Interviewer: The target is 7979_t:CDS:1 from Cetraspora pellucida.

Its sequence is: MTLNSQVISLRPFIQETLRRSRISWYTLQMALFYLLRIKHKIATLEVEITDNKSDPAACGRRMFLASLIIASKYLQERNYANSAWSKICGLSVTDINEIERRFLILIDYNLFIKDNIFNNWTNVLKSHICPFSGLE

The starting minibinder is: MDWEELIEQAEARFDAVFELLERYGLSPKSEEEARTIIAAALLFFVLGIDPEEFVREFRRERR

Co-folded model of the target and the binder:
């Protein structure tokens, strides 16, 4: 099994996507929660999101991208068009439209996160990343 | 689904990943790098990939 090779492609993809998209920390935290929300459905997502192959790395890239796009559109008044996302991540616009649609169906369009749950989530994420910013 | 329990599992995964990275001298050196590691660790957790496997790949990439 070549799982290690597939994992390598995921980390560089994530790094470059975050750098180029300039996604805020707040938006990233929401995107990551959406990924957590669909964890138990990953086998179904892998089949439906990847083109024609069971490829965890390809599924992972598409999953990560879909979560970012959806979180960005849910939070932000102004958003990149899917053509801009295509340039950022190297997937076709058709692929991006499809993964976005399938992710929304998989998460059952359940994009709202209760404040107490999200606060718990952000505290977990902050413990590894940010100095306390204390100021609004 | 019990979101508090799932969040605790993710927290345990992040703790394990960062401890392993520190052990190998690969701790993030910037906030940008830390964000990438958090995102990758979560995605690998969702995909069912063990933290040791994640760190082994990270060691290969950084060398």
């Amino acid at each position: 099994m070549t799982l290690n090779s597939q994992v390598i492609s995921l980390r560089p993809f994530i790094q470059e996507t975050l750098r180029r998209s300039r996604i805020s920390w707040y938006t990233l935290q929401m995107a990551l929660f959406y990924l957590l929300r669909i964890k138990h459905k990953i086998a179904t997502l892998e089949v439906e999101i990847t083109d024609n192959k069971s490829d965890p790395a390809a599924c992972g890239r598409r999953m990560f991208l879909a979560s970012l796009i959806i979180a960005s559109k849910y939070l932000q008044e102004r958003n990149y068009a899917n053509s801009a996302w295509s340039k950022i991540c190297g997937l076709s616009v058709t692929d991006i439209n499809e993964i976005e649609r399938r992710f929304l169906i998989l998460i059952d369009y359940n994009l709202f996160i209760k404040d107490n749950i999200f606060n718990n989530w952000t505290n977990v994420l902050k413990s590894h990343i940010c100095p306390f910013s204390g100021l609004e | 689904m019990d979101w508090e329990e799932l969040i605790e599992q993710a927290e345990a995964r992040f703790d394990a990943v960062f401890e392993l990275l520190e052990r190998y001298g690969l701790s993030p050196k910037s906030e940008e790098e830390a964000r990438t590691i958090i995102a990758a660790a979560l995605l690998f957790f969702v995909l069912g990939i063990d933290p040791e496997e994640f760190v082994r790949e990270f060691r290969r990439e950084r060398r």

Designer: All structures and outcomes here are computed predictions, not measurements.

Interviewer: Would the first round's binder mutations, E31V+E61G, hurt its grip on the target?

Designer: No, predicted binding holds steady. V31 stays against target I129 and adds S133, while G61 gives up a salt bridge with target R11 and contact with I8 and P12. Either that bridge matters little or gains elsewhere offset it. The starting design remains the running best.

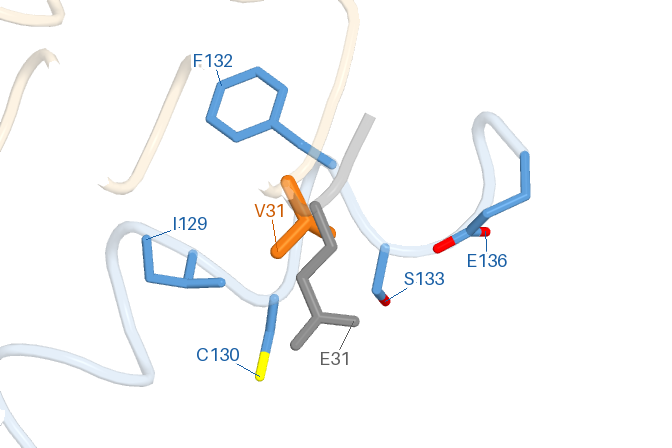
E31V near target I129, F132 and S133, with the old side chain gray, the new one orange and target residues blue. Only one of the repeated predictions is pictured each time, with dashes for its possible hydrogen bonds; some don't hold up in repeat predictions, and the text doesn't count them.

Interviewer: Characterise the effect of F14Y+E31V+T36W+V46M.

Designer: Unfavourable: predicted binding suffers, so these are dropped. W36 adds target R11, M46 adds target I38, and V31 trades target I129 for F132. Y14, however, loses target W121 and V124. Its hydroxyl may suit that greasy patch poorly, though any of the four mutations could contribute.

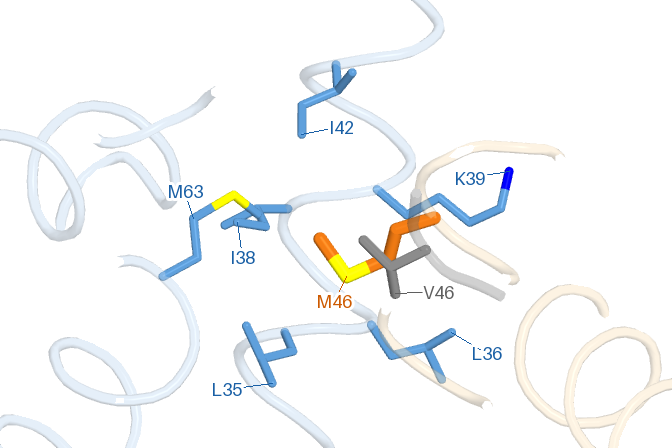
V46M beside target L35, I38 and K39.

Interviewer: Should E11L+F14K+F58K+E61F be avoided?

Designer: Yes, predicted binding drops sharply, and the binder shifts position. L11 gains target W121, but K14 leaves target W121 and V124 and hydrogen-bonds to H128. F61 loses the salt bridge with target R11, while K58 puts a positive charge beside that arginine. Repulsion there, plus charge in a hydrophobic patch, plausibly explains the damage.

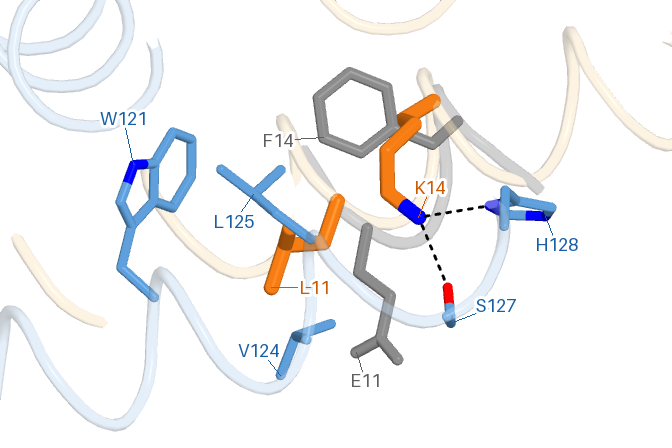
F14K+E11L near target W121, V124, L125 and H128.

Interviewer: Up, down or flat: binding after L6I+A40I?

Designer: Flat, as modelled, so neither is kept. I6 meets target L36 just as the leucine does, and I40 rests against target R11, which alanine only grazes. Small gains and losses elsewhere, including binder F44 leaving target L10, may cancel out.

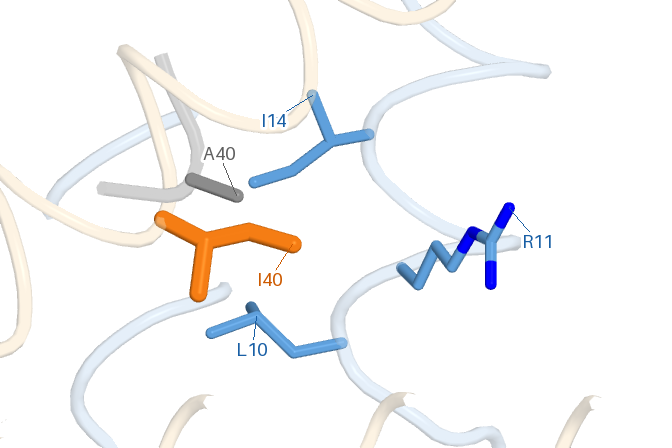
A40I beside target L10, R11 and I14.

Interviewer: How's binding affected by L43F+L47K?

Designer: Negatively, in the prediction, and the pair is discarded. F43 retains target L10 and G60 but loses L35. K47 gives up target M63 and merely brushes E46. The rigid ring may fit less well than leucine, and the lysine seems to sacrifice hydrophobic contact without earning a salt bridge.

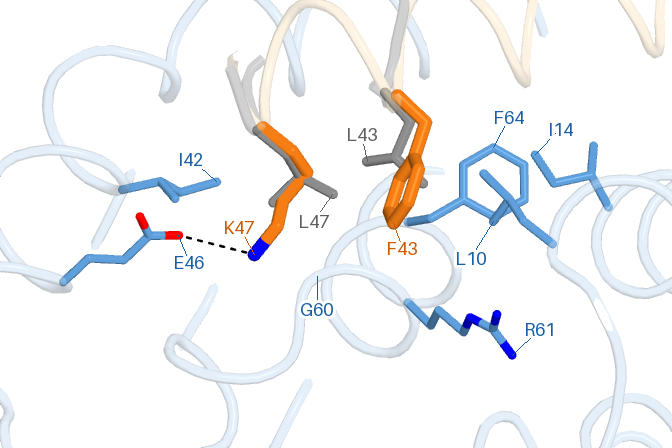
L43F+L47K near target L10, E46, G60 and F64.

Interviewer: Is the interaction likely to be reinforced by F18M+E31Y+L42F+R60L?

Designer: No, it's predicted to be undermined, so the start stays. M18 keeps target H128, Y31 adds target S133, and L60 has no lasting partner. F42 reaches further, adding target L35 and L36, but binder L43 loses target L35 and binder A39 loses target F64. The larger ring may gain contact at its neighbours' expense.

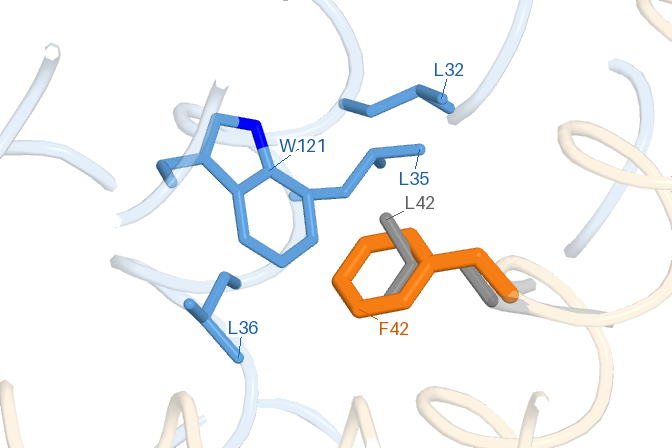
L42F among target L32, L35, L36 and W121.

Interviewer: Would F14N+V46D hurt the binder's grip?

Designer: Yes, it's predicted to weaken binding greatly, and it's rejected. The variant can't be placed reliably, so its contacts are unknown. In the running best, F14 covers target W121, V124, L125 and H128, and V46 meets target L35 and K39. Making both polar probably removes much of the hydrophobic surface that drives association.

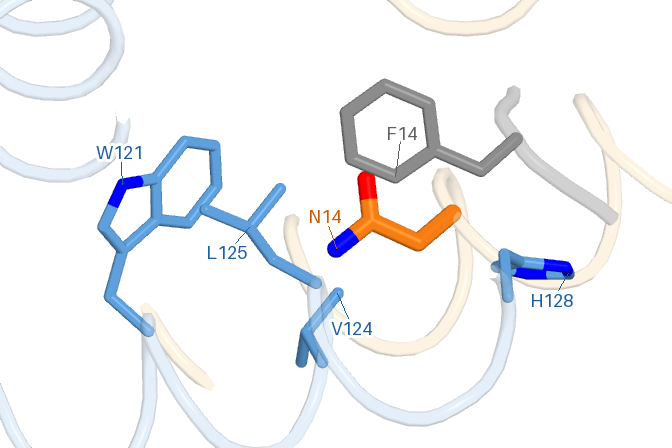
F14N, with the variant laid onto the earlier design's pose, near target W121, V124, L125 and H128.

Interviewer: How would you characterise W3D+L47Y?

Designer: Favourable: predicted binding improves, and this becomes the running best. D3 preserves the tryptophan's contacts with target F33 and I117, and its negative charge forms a salt bridge with R37. Y47 leaves target M63 for I42 and G60 and hydrogen-bonds to the backbone of target A57. Tyrosine offers both a ring to bury and a polar tip, which may suit that site. Either mutation, or both, could supply the gain.

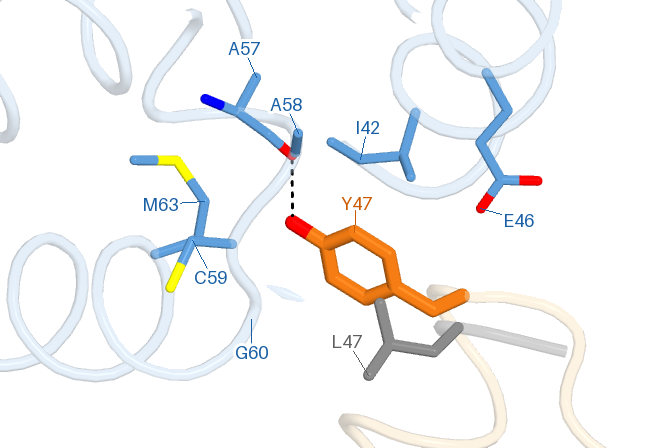
L47Y near target I42, A57, G60 and M63.

Interviewer: Should L6R+A39P be avoided?

Designer: Not necessarily; it's predicted to be neutral, though it isn't carried forward. P39 extends the alanine's contact with target I14 to L28 and L32. R6 keeps target L36 but sits near the similarly charged R37. That repulsion, or proline's tendency to strain a helix, may offset the added packing.

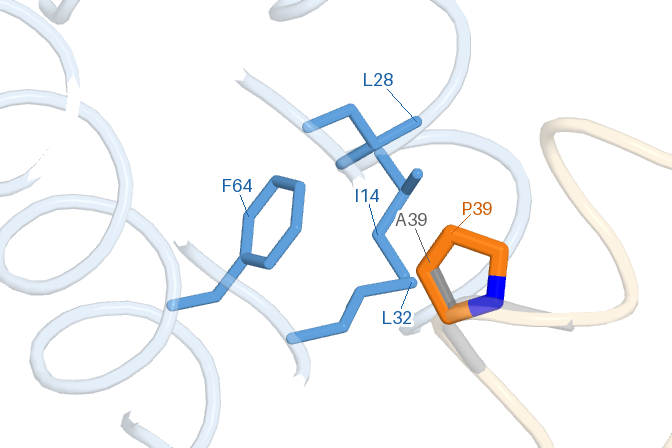
A39P among target I14, L28, L32 and F64.

Interviewer: Does binding go up, down or stay flat with S30D+L43V?

Designer: It's expected to stay flat, leaving the running best unchanged. D30, in a loop, only skims target F132. The smaller V43 loses target L35 but holds L10, G60 and F64, so this hydrophobic site appears to tolerate a shorter aliphatic side chain.

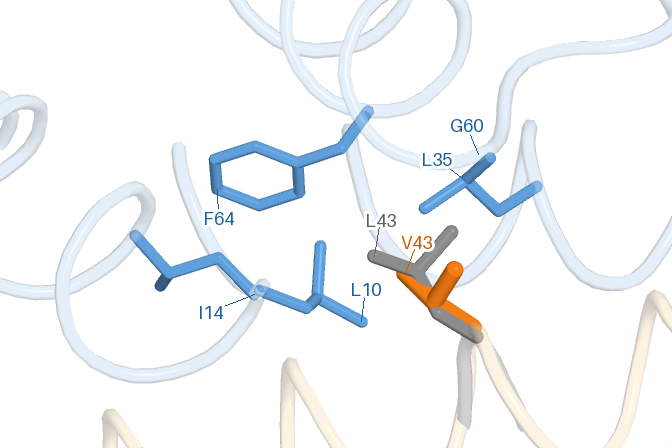
L43V near target L10, L35, G60 and F64.

Interviewer: How's binding affected by E4R+F58D?

Designer: It isn't, really, in the prediction, and neither is adopted. Position 4 touches target I117 with either charge. D58 replaces the ring's contact with target R11 by a salt bridge, but binder E61 loses its own bridge to that arginine. It looks like one acidic partner simply replacing another.

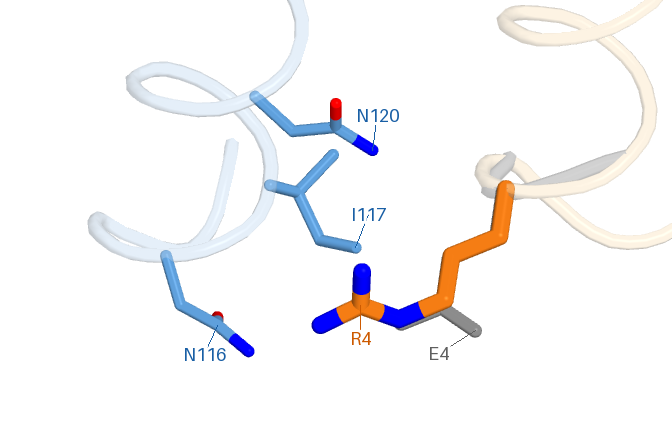
E4R beside target N116, I117 and N120.

Interviewer: Is F18L+R35K likely to reinforce the interaction?

Designer: No, the modelled interaction is left as is, and so is the running best. L18 meets target H128 as phenylalanine does, suggesting that a ring isn't essential there. K35 keeps target W25 and adds L28 and I129, without evident benefit.

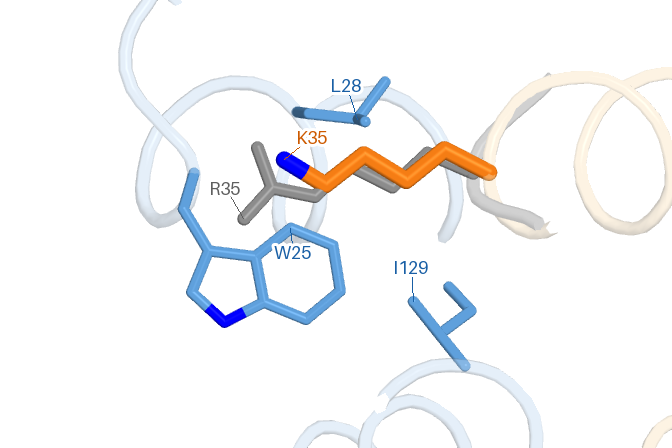
R35K beside target W25, L28 and I129.

Interviewer: Would L6K+E11H+I38R+F45L loosen the grip?

Designer: No, computed binding holds steady, and the set isn't kept. K6 hydrogen-bonds to target H40 and the backbone of R37, and R38 to the backbone of target L125 and H128. H11 retains target V124, while L45 loses target L36. Polar groups must shed water to form such bonds, which may be why there's no net gain.

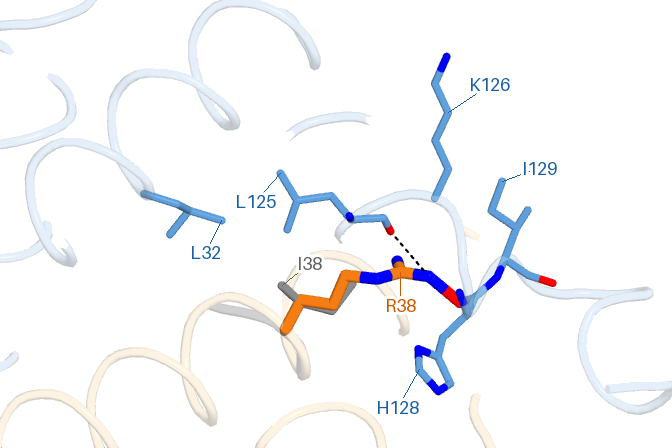
I38R near target L125, H128 and I129.

Interviewer: Characterise the effect of E32D+Y47S.

Designer: Unfavourable: modelled binding suffers, so both are dropped. D32 loses only a glancing touch with target Q15. S47 loses target I42 and G60 along with the backbone hydrogen bond to A57, making it the likelier cause. Serine has a hydroxyl too, but apparently lacks the reach to use it here.

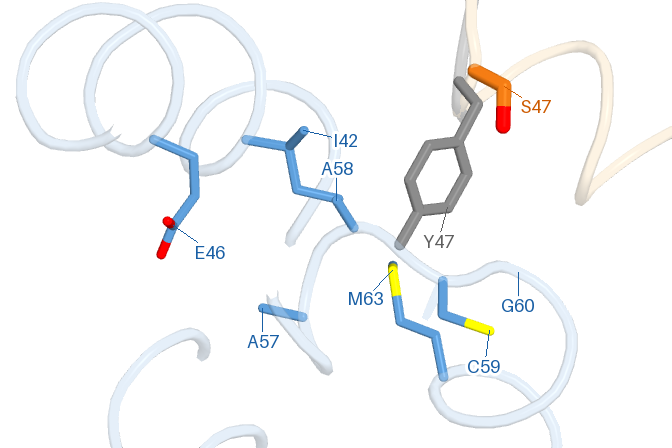
Y47S near target I42, A57 and G60.

Interviewer: Should E4R+A10V+E32M+L43I be avoided?

Designer: Not necessarily; the predicted effect is neutral, and the running best stands. R4 keeps target I117, V10 keeps target L36 and W121, and M32 settles against target Q15 and L18. I43, like valine, holds target L10, G60 and F64 without L35. Binder L42 trades target W121 for L35, so the packing seems mostly rearranged.

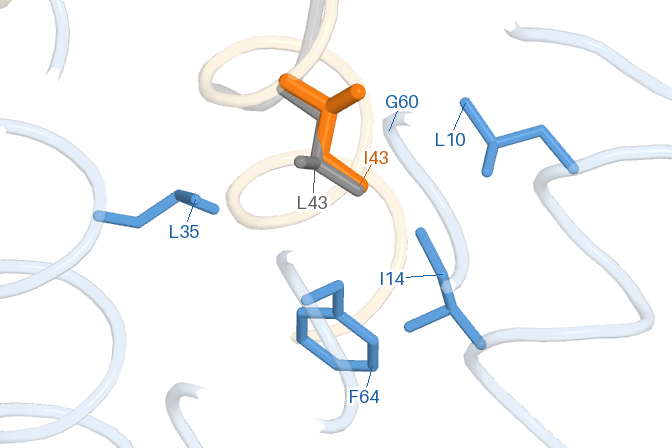
L43I near target L10, L35, G60 and F64.

Interviewer: Up, down or flat after E4K+Q9K+A34M+F45Y?

Designer: Flat, by prediction, and none is retained. The lysines hardly engage the target, and Y45 preserves contact with target L36 and K39. M34 spreads from target I129 to H128 and F132, but binder D15 and I38 lose their interactions with target H128, perhaps cancelling that gain.

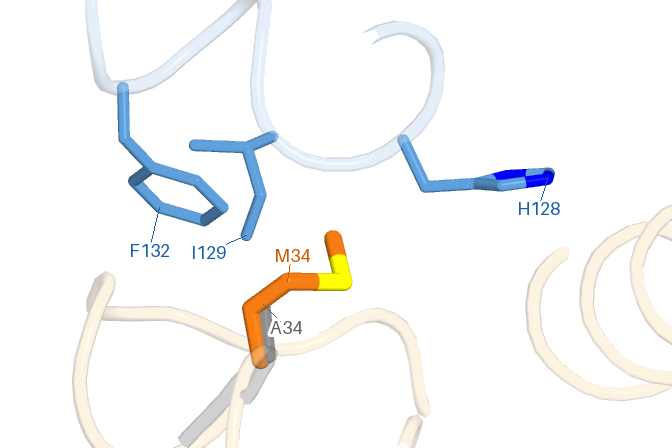
A34M beside target H128, I129 and F132.

Interviewer: How's binding affected by E11S+F14I+F18L+L43V?

Designer: Positively, in the prediction, and all four enter the running best. S11 exchanges contact with target V124 for hydrogen bonding to H128, through both backbone and side chain. Binder I14 keeps only target H128, binder L18 moves to target F132, and V43 holds target L10, G60 and F64. Elsewhere, binder I7 picks up target V124 and binder E31 hydrogen-bonds to target S133.

Smaller side chains may let the first helix settle better around target H128. F18L and L43V each appear in earlier neutral rounds, which hints at E11S or F14I, but nothing isolates either.

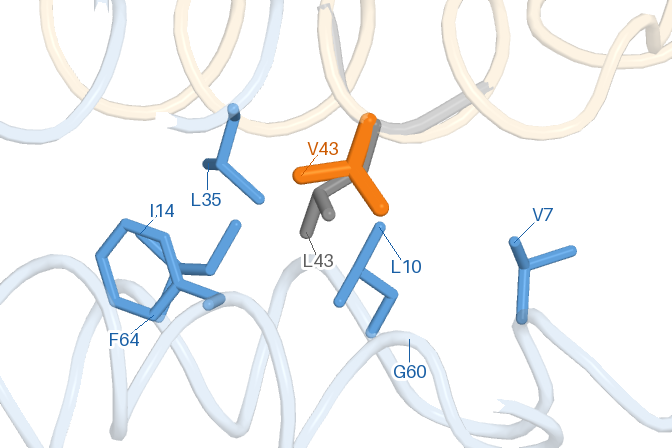
L43V near target V7, L10, G60 and F64.

Interviewer: Is the interaction likely to be reinforced by D3W+V43L+V46I+Y47L?

Designer: No, it's expected to be undermined, and the set is rejected. L43 gains target I14 and L35, but I46 loses target I42. W3 forfeits the salt bridge with target R37, and L47 returns to target M63, giving up Q6, I42, G60 and the hydrogen bond to A57. This fits the earlier gain from W3D+L47Y, again without separating the two.

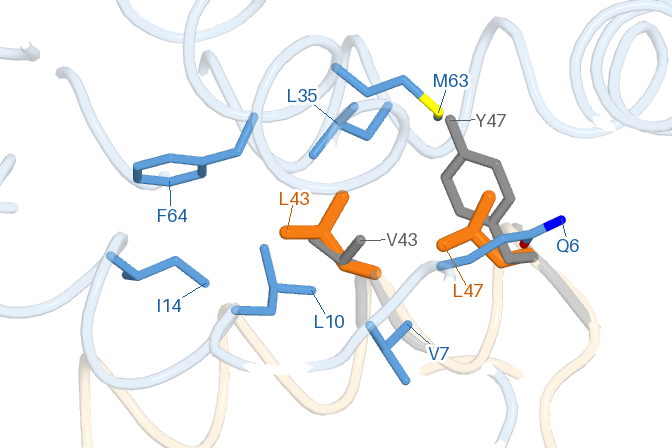
Y47L+V43L near target Q6, L10, L35, M63 and F64.

Interviewer: Which design is best overall?

Designer: The one carrying W3D+E11S+F14I+F18L+L43V+L47Y. It's predicted to bind far better than the start, with a confidently modelled interface.

Its sequence is: MDDEELIEQASARIDAVLELLERYGLSPKSEEEARTIIAAALVFFVYGIDPEEFVREFRRERR

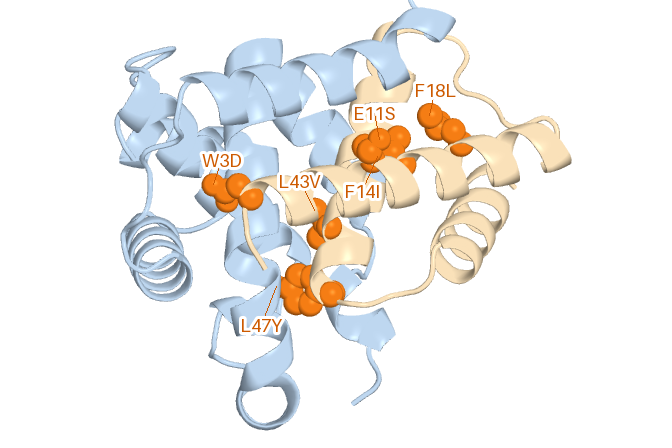
The whole final complex, with the target pale blue, the binder pale orange and side chains that differ from the start as orange spheres.

Interviewer: What does this target want from a binder?

Designer: The predictions favour a hydrophobic second helix, with binder positions 42 to 46 covering target L10, L32, L35, L36 and F64. Position 43 accepts leucine, valine or isoleucine. They also favour tyrosine at 47, reaching the backbone of target A57, together with aspartate at 3, paired with target R37. Along the first helix, the preferred combination is a small hydrogen-bonding residue at 11 and aliphatic ones at 14 and 18, around target H128 and F132.

They disfavour variants with polar or charged residues at binder position 14, aspartate at 46, serine or lysine at 47, phenylalanine at 42 or 43, or lysine at 58 beside target R11. Those warnings are inferences, since each mutation comes with others. Extra contacts alone often leave predicted binding unchanged, so weigh each new one against what its neighbours lose.